# A nanobody against a RelE/ParE family toxin

A phenylalanine sits on a β-strand of the target, beside a helix that carries both hydrophobic and charged side chains. This surface belongs to a type II toxin-antitoxin system toxin of the RelE/ParE family, from Bacillota, and the binder is a nanobody (VHH).

Target sequence: MMDTFSVVFYETLSGDKPAKVFLNELSDKQRAKTIRDLKILELYGNRLREPQSKYLEEGIYELRTKQGSNISSILYFFFVGKCIVLTNGFVKKSMKTPKDAITLAVKYKKDYIERYR

Starting nanobody: QVQLVESGGGSVQAGGSLRLSCAASGNVFDLSLMGWFRQGPGKEREGVASIILSDGKTYYTDSVKGRFTISQDNAKNTIYLQMNSLKPEDTAMYFCAGSLFLSNGRLDPRPYDYWGRGTQVTVSS

Computed backbone of the complex, before any changes:
């Protein structure tokens, strides 16, 4: 069995993939750097630590990518079978993570687990 | 945003050959991995072959090793599946797929986020 993780986008019941939409809306520079950091997350999995990855709450982690004065953030959780599920993303100017984004990620995590037990 | 368009499907007698093509357009530089999947009547979609776009490393399901070859033409953002020594059990709808990530299961459909519409391959006995 491979030791690395698989990275997937969470999909809502309507078929939207919020983290994928976020990535596609970034500038080319921001998107490329964020994808590079997601590939590092894929390689390291649960071994990735501050400052690139921060545990938030309820099994939700934050991947942070600095691009100039902006931080591109993707929220994610770990699922069975060495799977990393990307829930949503946002851009911020400081290290503070919006509570609304965390609440949404937890909601998406619960939905994912219910559908893919 | 990436779009994938397959071509090259058709009908062939057992022992014959077909070559599938999949052209990628849009944000193609975002892709790390591309592959071919297939779905036969009443069966689940299964991985056939995949290729890491940066270095050309390939992966195959056991049932096609030695008969199928995946390849790429990076100048055209296109991958190919050369299918030789075709058997009736290869009959399926073949899908091109792409992923931003290299992913642990390169033949697992779950990490692939971009999918073509599919092209039918029918192998008669």
């Amino acid at each position: 069995m491979m030791d690395t993780f698989s990275v997937v986008f969470y999909e809502t019941l309507s078929g939207d993939k919020p983290a994928k939409v976020f990535l596609n809306e970034l500038s080319d520079k921001q998107r490329a750097k964020t994808i590079r950091d997601l590939k590092i997350l894929e390689l390291y999995g649960n071994r990735l630590r501050e400052p690139q990855s921060k545990y938030l709450e309820e099994g939700i982690y934050e991947l942070r990518t600095k691009q100039g004065s902006n931080i591109s953030s993707i929220l994610y959780f770990f699922f069975v079978g060495k799977c990393i599920v990307l829930t949503n993303g946002f851009v911020k100017k400081s290290m503070k993570t919006p509570k609304d984004a965390i609440t949404l990620a937890v909601k998406y995590k619960k939905d994912y687990i219910e559908r893919y037990r | 945003q990436v779009q994938l368009v397959e071509s090259g499907g058709g009908s062939v007698q057992a022992g014959g050959s077909l070559r599938l093509s999949c052209a990628a357009s849009g944000n193609v530089f975002d892709l790390s991995l591309m592959g071919w999947f297939r779905q036969g009547p009443g069966k689940e979609r299964e991985g056939v072959a995949s290729i890491i776009l940066s270095d050309g490393k390939t992966y195959y399901t056991d049932s096609v090793k030695g008969r199928f070859t995946i390849s790429q033409d990076n100048a055209k953002n296109t991958i190919y599946l050369q299918m030789n020594s075709l058997k009736p059990e290869d009959t399926a709808m073949y899908f091109c797929a792409g992923s931003l990530f290299l992913s642990n299961g390169r033949l697992d459909p779950r990490p692939y986020d971009y999918w073509g519409r599919g092209t039918q391959v029918t192998v008669s006995s």

Residues are numbered sequentially along each chain, not by an antibody scheme. Every structure here is a prediction, and every effect on binding is computed from those models rather than measured.

The phenylalanine is the target's Phe9. At the start, the nanobody's CDR3 covers it and reaches along the strand to Thr4, while CDR1 meets the helix bearing Arg31, Ile35 and Lys39. Each step mutates the current lead, the best design so far, and is compared with it.

## CDR1 and CDR3 along the helix

Step 1 combines Asn27→Glu in CDR1 with Pro111→Val in CDR3. Asn27 only grazes the target's Arg31, and Pro111 lies lightly against its Ser6, Val7 and Val8. The pair is predicted to stabilize the complex, and both mutations are carried forward.

Glu27 forms a salt bridge with Arg31, despite the like charge of the target's Asp28 nearby, while Val111 just brushes Val8. The nanobody's Asp30 gives up its own bridge to Arg31 but gains a backbone hydrogen bond to the target's Lys39, and framework Gln1 now bonds to the backbone of the target's Asn24. The rearranged polar contacts may explain the gain, though neither mutation is tested alone.

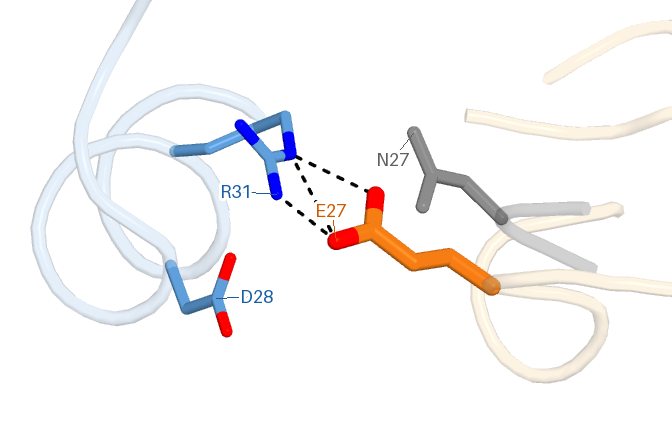
Asn27→Glu beside the target's Asp28 and Arg31, with the old side chain in gray, the new one in orange and target residues in blue. These views use one predicted model apiece and draw its polar contacts as dashes; the text goes by what most predictions agree on, which may be fewer bonds.

Step 2 makes Leu100→Ala in CDR3, where the leucine packs against the target's Ile35. The variant is predicted to bind worse and is set aside. Alanine scarcely reaches Ile35 or Lys39, and new packing between the nanobody's Asn104 and the target's Asp3 does not compensate. A methyl group is probably too short to cover this hydrophobic part of the helix.

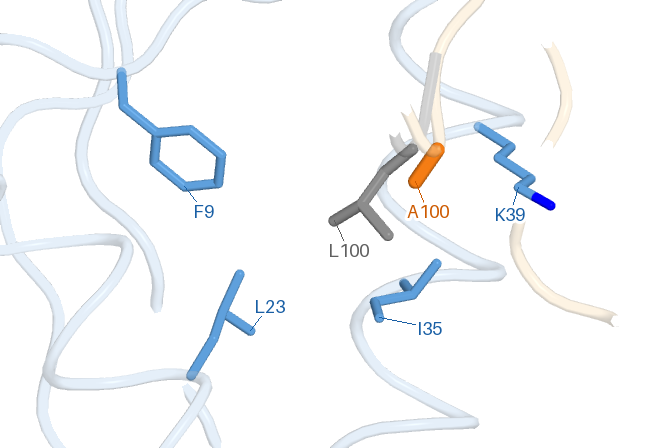
Leu100→Ala with the target's Phe9, Leu23, Ile35 and Lys39.

Next door, Leu102 donates a backbone hydrogen bond to the target's Glu42, and step 3 tries Leu102→Ile. Predicted binding is essentially unchanged, so the current lead stays. Isoleucine keeps the same bond, as one might expect when the contact belongs to the main chain.

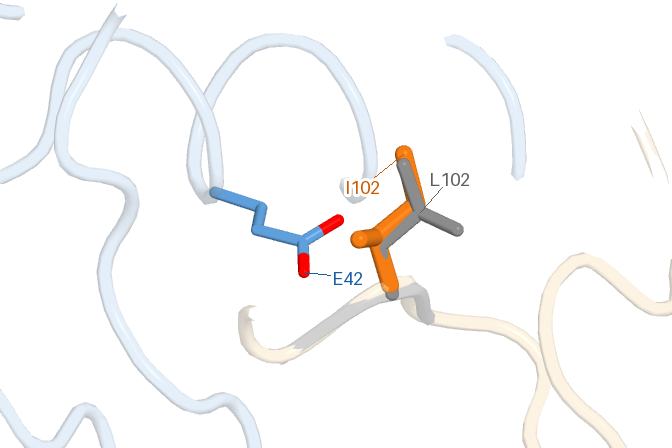
Leu102→Ile next to the target's Glu42.

Step 4 introduces Phe29→Gly at a CDR1 position with no persistent target contact. The calculation is indifferent, and the mutation is not kept. Glycine makes no steady contact either, suggesting that the ring contributes little to the interface.

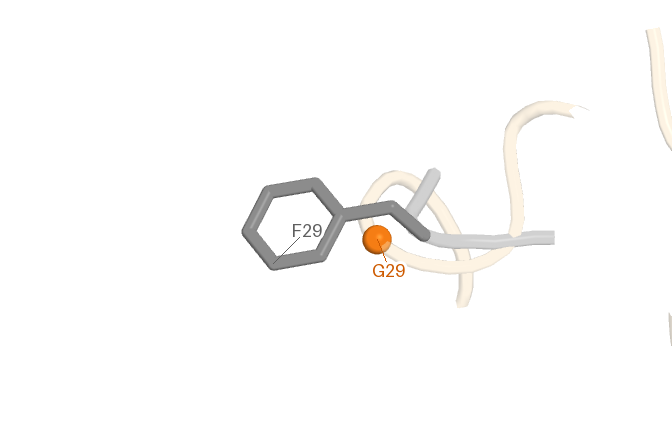
Phe29→Gly, with no target residue close enough to be drawn.

## Between strand and helix, and the base of CDR3

Step 5 pairs Phe101→Leu with Asn104→Ser in CDR3. Phe101 packs against the target's Val7 and Phe9 on the strand and Leu38, Lys39 and Glu42 on the helix. Asn104 rests on the target's Thr4, bonds to its backbone, and uses its own backbone to bond to Ser6.

Together the mutations are predicted to impair binding severely, and they are dropped. The variant cannot be placed reliably on the target, so there are no new contacts to read. Both side chains shrink, which could weaken hydrophobic packing, hydrogen bonding or both.

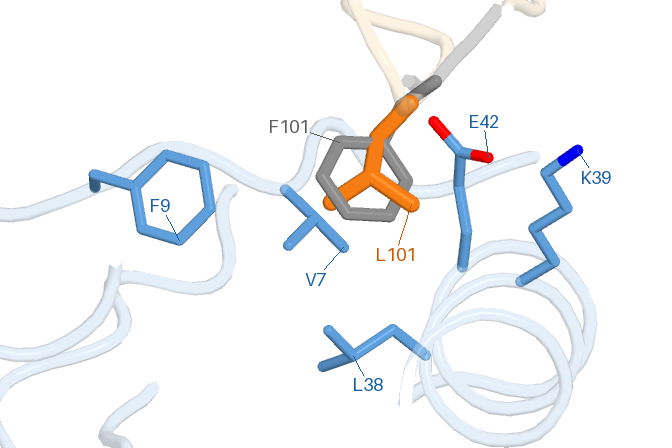
Phe101→Leu among the target's Val7, Phe9, Leu38, Lys39 and Glu42.

Step 6 changes the base of CDR3 with Tyr112→Trp and Asp113→Tyr. The nanobody's Tyr112 barely reaches the target's Lys17, while Asp113 packs on Phe9 and makes a backbone hydrogen bond to Lys20. The calculation strongly disfavors the pair, and neither is retained.

Trp112 finds no steady partner, and Tyr113 packs on Phe9 and Lys20 without the backbone bond. The bonds from Gln1 to the target's Asn24 and from the Asn104 backbone to its Ser6 also disappear. The added bulk may shift the loop, but either mutation could be responsible.

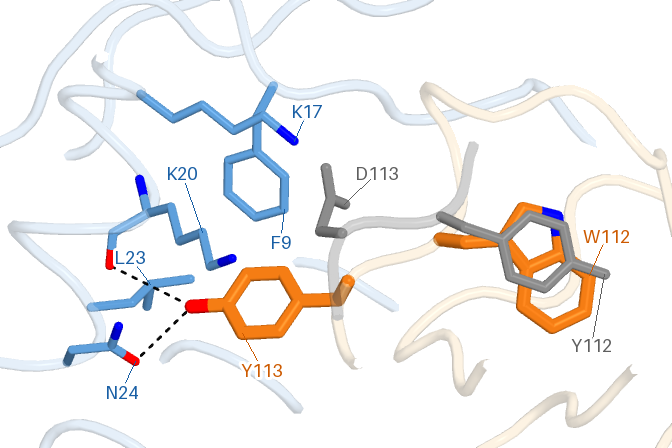
Asp113→Tyr and Tyr112→Trp near the target's Phe9, Lys17, Lys20, Leu23 and Asn24.

In step 7, Phe101→Arg alone replaces the ring lying between the target's Val7, Phe9 and Leu38. This is predicted to destabilize the complex greatly, and the current lead stands. No trustworthy binding arrangement emerges. Although the target's Glu42 is close, the patch is largely hydrophobic, and a flexible, charged side chain is probably a poor substitute for a flat, nonpolar ring.

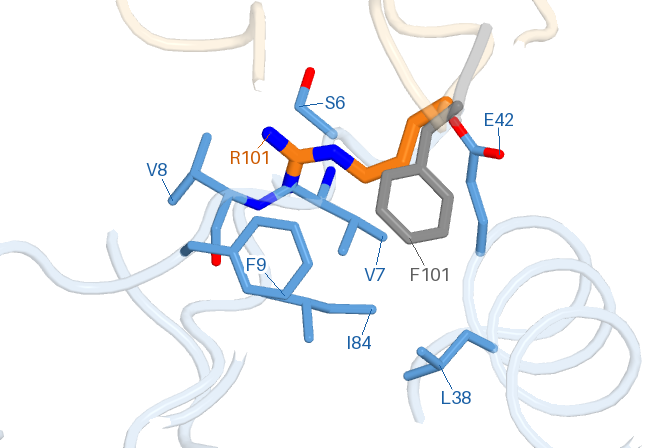
Phe101→Arg, laid onto the earlier design's pose, with the target's Val7, Phe9, Leu38 and Glu42.

Step 8, Asp113→Gly, removes the side chain that packs on the target's Phe9. The variant is predicted to bind about as well as the current lead and is not adopted.

Glycine preserves the backbone bond to the target's Lys20. Elsewhere, the nanobody's Arg110 gains packing on the target's Tyr116, while Gln1 and Ser32 lose their bonds to the target's Asn24 and Lys39. The main chain at position 113 may therefore matter more than the carboxylate.

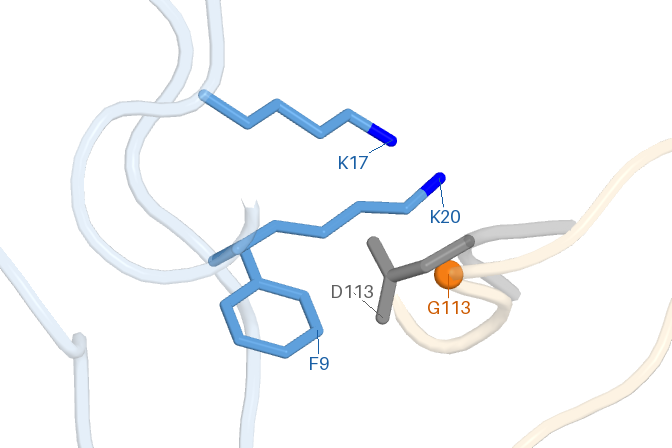
Asp113→Gly with the target's Phe9, Lys17 and Lys20.

## Around the hydrophobic patch

Step 9 makes Asp30→Glu and Ser103→Pro. Asp30 packs on the target's Ile35 and bonds through its backbone to Lys39. Ser103 packs on the target's Ser6 and bonds to Glu42 through both backbone and hydroxyl. The combination is predicted to impair binding and is discarded.

Glu30 keeps the old contacts and adds a salt bridge to Arg31. Pro103 still packs on Ser6 but no longer bonds to Glu42, and Gln1 loses its bond to the target's Asn24. Proline has neither a backbone NH nor a hydroxyl, making it the likelier cause, although the two mutations are not separated.

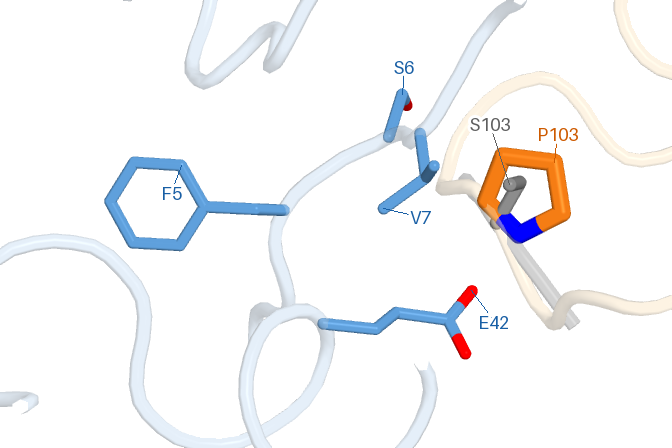
Ser103→Pro with the target's Phe5, Ser6, Val7 and Glu42.

Step 10 couples Asp30→Ser, at the contact with the target's Ile35 and Lys39, with Phe101→Tyr, in the patch around Val7, Phe9 and Leu38. The variant is predicted to bind far worse, so neither mutation is kept. Its position on the target is too uncertain to assign contacts. Burying a tyrosine hydroxyl among nonpolar groups could be costly, but Ser30 may also contribute.

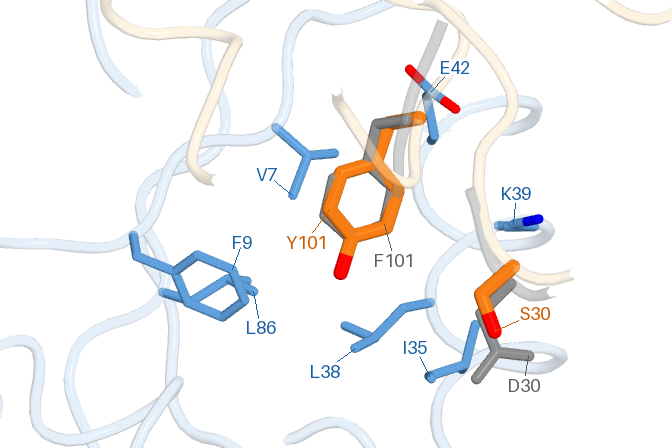
Phe101→Tyr and Asp30→Ser with the target's Val7, Phe9, Ile35, Leu38, Lys39 and Glu42.

At the end of CDR3, Tyr114 only skims the target's Lys20 and Asn24, and step 11 tests Tyr114→Thr. The mutation is predicted to leave binding much as it was and is not carried on. Threonine still brushes Lys20, and the ring apparently has too little contact to be missed.

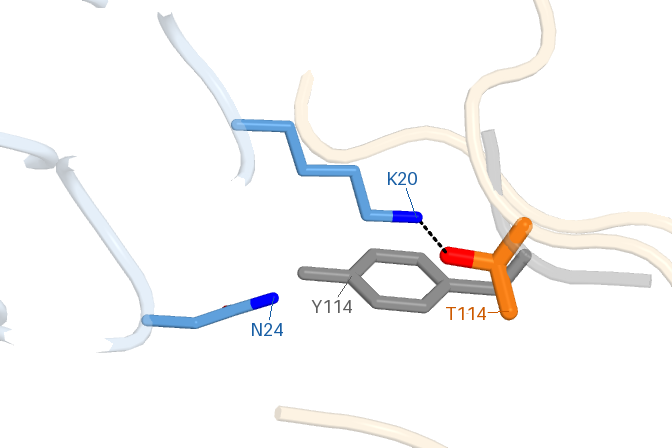
Tyr114→Thr near the target's Lys20 and Asn24.

## The CDR3 tip and the target's N-terminal region

Step 12 introduces Gly105→Asp, where the glycine makes only glancing contact with the target's Ser6. The calculation favors this mutation, and the variant becomes the current lead.

Asp105 itself still barely meets Ser6. Its neighbor Asn104, however, gains hydrogen bonds to Ser6 and to the backbones of the target's Gly81 and Lys82, while Ser103 stops packing on Ser6. The benefit seems indirect: replacing a flexible glycine may settle the loop in a shape that presents Asn104 better.

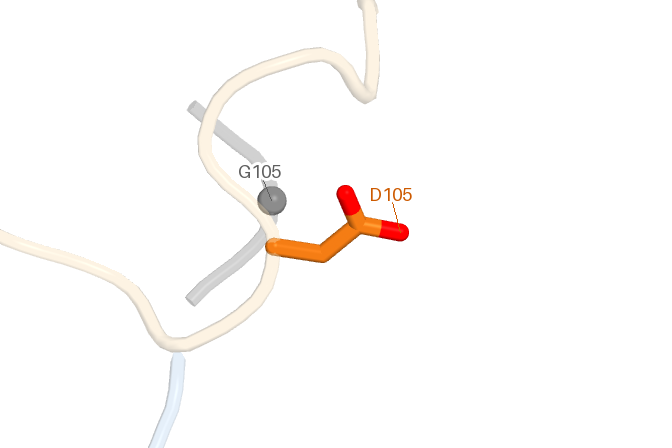
Gly105→Asp, with no target residue near enough to be drawn.

Step 13 makes Arg106→Leu, at a residue that lightly touches the target's Met1. A large destabilization of the complex is predicted, and arginine stays.

Leucine does pack on Met1, but Ser103 loses its backbone bond to the target's Glu42, Asn104 its bond to the Lys82 backbone, and Val111 its packing on Val8. Arginine may help hold the loop's shape, something its own faint target contact would not reveal.

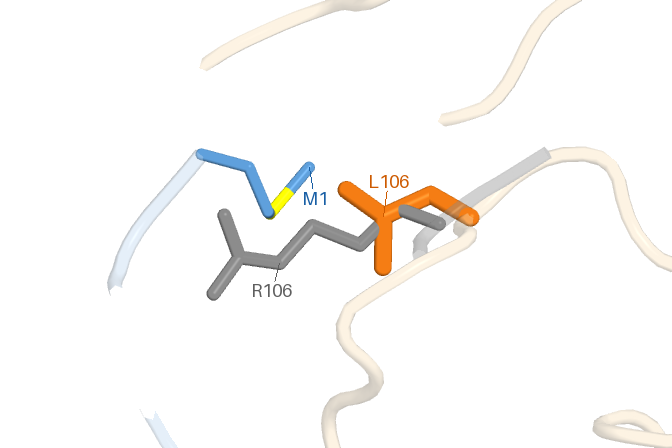
Arg106→Leu beside the target's Met1.

Step 14 returns to CDR1 and repeats Phe29→Gly in the current lead, where the ring still has no steady target contact. Predicted binding hardly moves, and phenylalanine is retained. Gly29 grazes the target's Lys39, while Phe101 loses its packing on Phe9 and Asp113 its salt bridge to Lys17. Those particular contacts appear to carry little weight here.

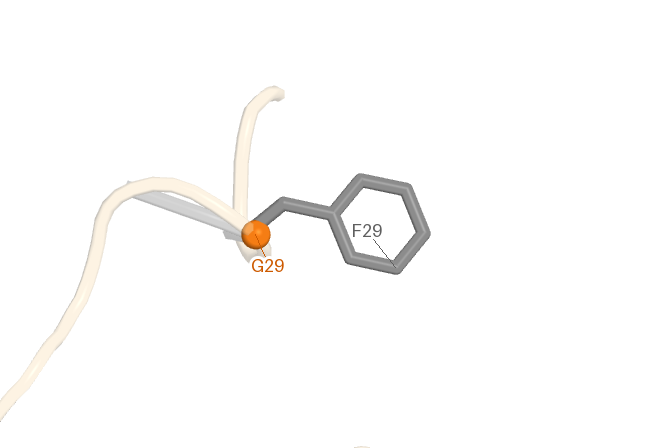
Phe29→Gly in the updated lead, with no target residue within drawing range.

Step 15 exchanges amide and acid with Asn104→Asp and Asp113→Asn. Asn104 bonds to the target's Ser6 and to the backbones of Thr4, Gly81 and Lys82. In the current lead, Asp113 packs on the target's Phe9 and Lys20, forms a salt bridge with Lys17 and makes a backbone bond to Lys20. The pair is heavily disfavored by the calculation and is dropped.

No reliable model of the bound state results. Aspartate lacks the amide NH₂ that can donate to backbone carbonyls, and position 113 tolerated glycine earlier. Suspicion thus falls on position 104, though this step does not isolate it.

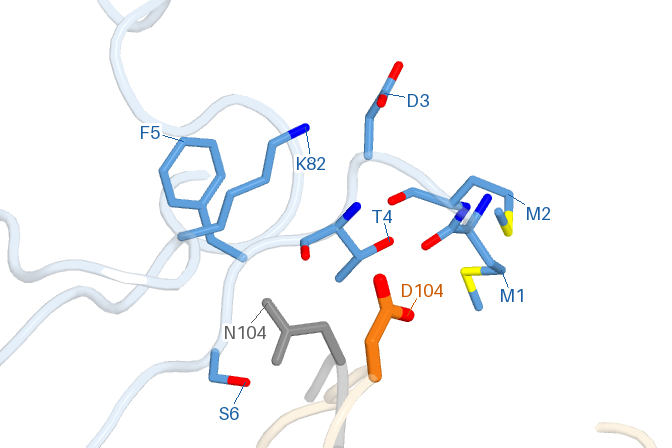
Asn104→Asp, laid onto the earlier design's pose, with target residues including Asp3, Thr4, Ser6 and Lys82.

Step 16 makes Asn104→Glu alone, within the same network around the target's Thr4, Ser6, Gly81 and Lys82. It is predicted to impair binding sharply, and the current lead is unchanged.

Glu104 keeps only the backbone bond to Ser6. Val111 also loses its packing on the target's Val8, and Asp113 its bridge to Lys17. The site probably needs an amide of asparagine's reach, which would also fit the results for the variants containing serine and aspartate.

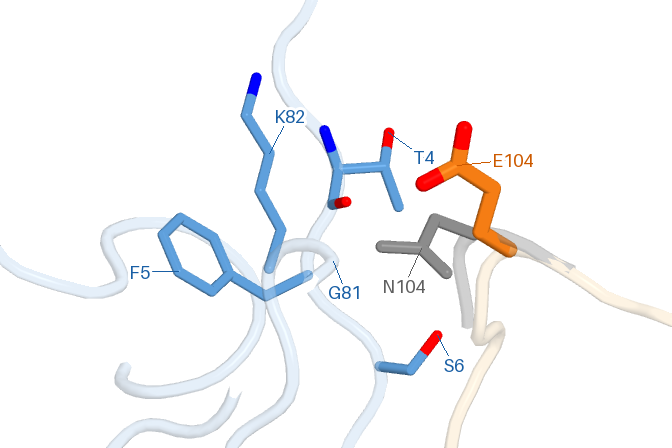
Asn104→Glu with the target's Thr4, Phe5, Ser6, Gly81 and Lys82.

Step 17 tries Ser103→Asn, where the serine now contacts the target through a backbone bond to Glu42. The mutation is predicted to improve binding and is kept.

Asn103 preserves that bond, packs on the target's Ser6 and adds a hydrogen bond to the backbone of Val7. Linking helix and strand in this way apparently outweighs the loss of Val111's packing on Val8 and Asp113's bridge to Lys17.

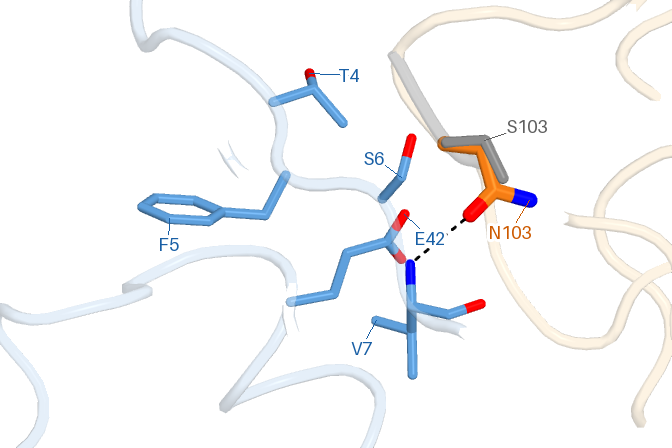
Ser103→Asn with the target's Thr4, Phe5, Ser6, Val7 and Glu42.

## The whole interface

The best design is the lead from step 17, carrying Asn27→Glu, Ser103→Asn, Gly105→Asp and Pro111→Val. It is predicted to bind far better than the starting nanobody, and its interface is modelled with confidence.

Final nanobody: QVQLVESGGGSVQAGGSLRLSCAASGEVFDLSLMGWFRQGPGKEREGVASIILSDGKTYYTDSVKGRFTISQDNAKNTIYLQMNSLKPEDTAMYFCAGSLFLNNDRLDPRVYDYWGRGTQVTVSS

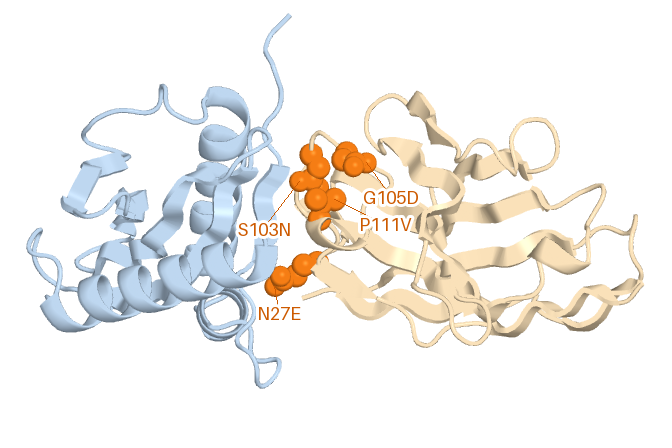
The final complex, with the target in pale blue, the nanobody in pale orange and side chains that differ from the start as orange spheres.

The predictions favor a binder that combines hydrophobic packing with hydrogen bonds to the target's backbone. They favor phenylalanine at nanobody position 101, against the target's Val7 and Leu38, and leucine over alanine at 100, against Ile35. At 103 and 104 they favor asparagines, whose amides reach the target's backbone at Val7 and at Thr4, Gly81 and Lys82. The backbone at 102 and 103 should stay free to bond to the target's Glu42.

Aspartate at 105 and arginine at 106 are preferred, probably for their effect on the loop. Glutamate at 27, facing the target's Arg31, is favored together with valine at 111. Positions 29, 102, 113 and 114 each tolerate at least one replacement with little predicted change.

The calculations argue against arginine at 101, glutamate at 104 and leucine at 106. On the weaker evidence of paired mutations, they also discourage leucine or tyrosine at 101, proline at 103, serine or aspartate at 104, and added bulk at 112 and 113.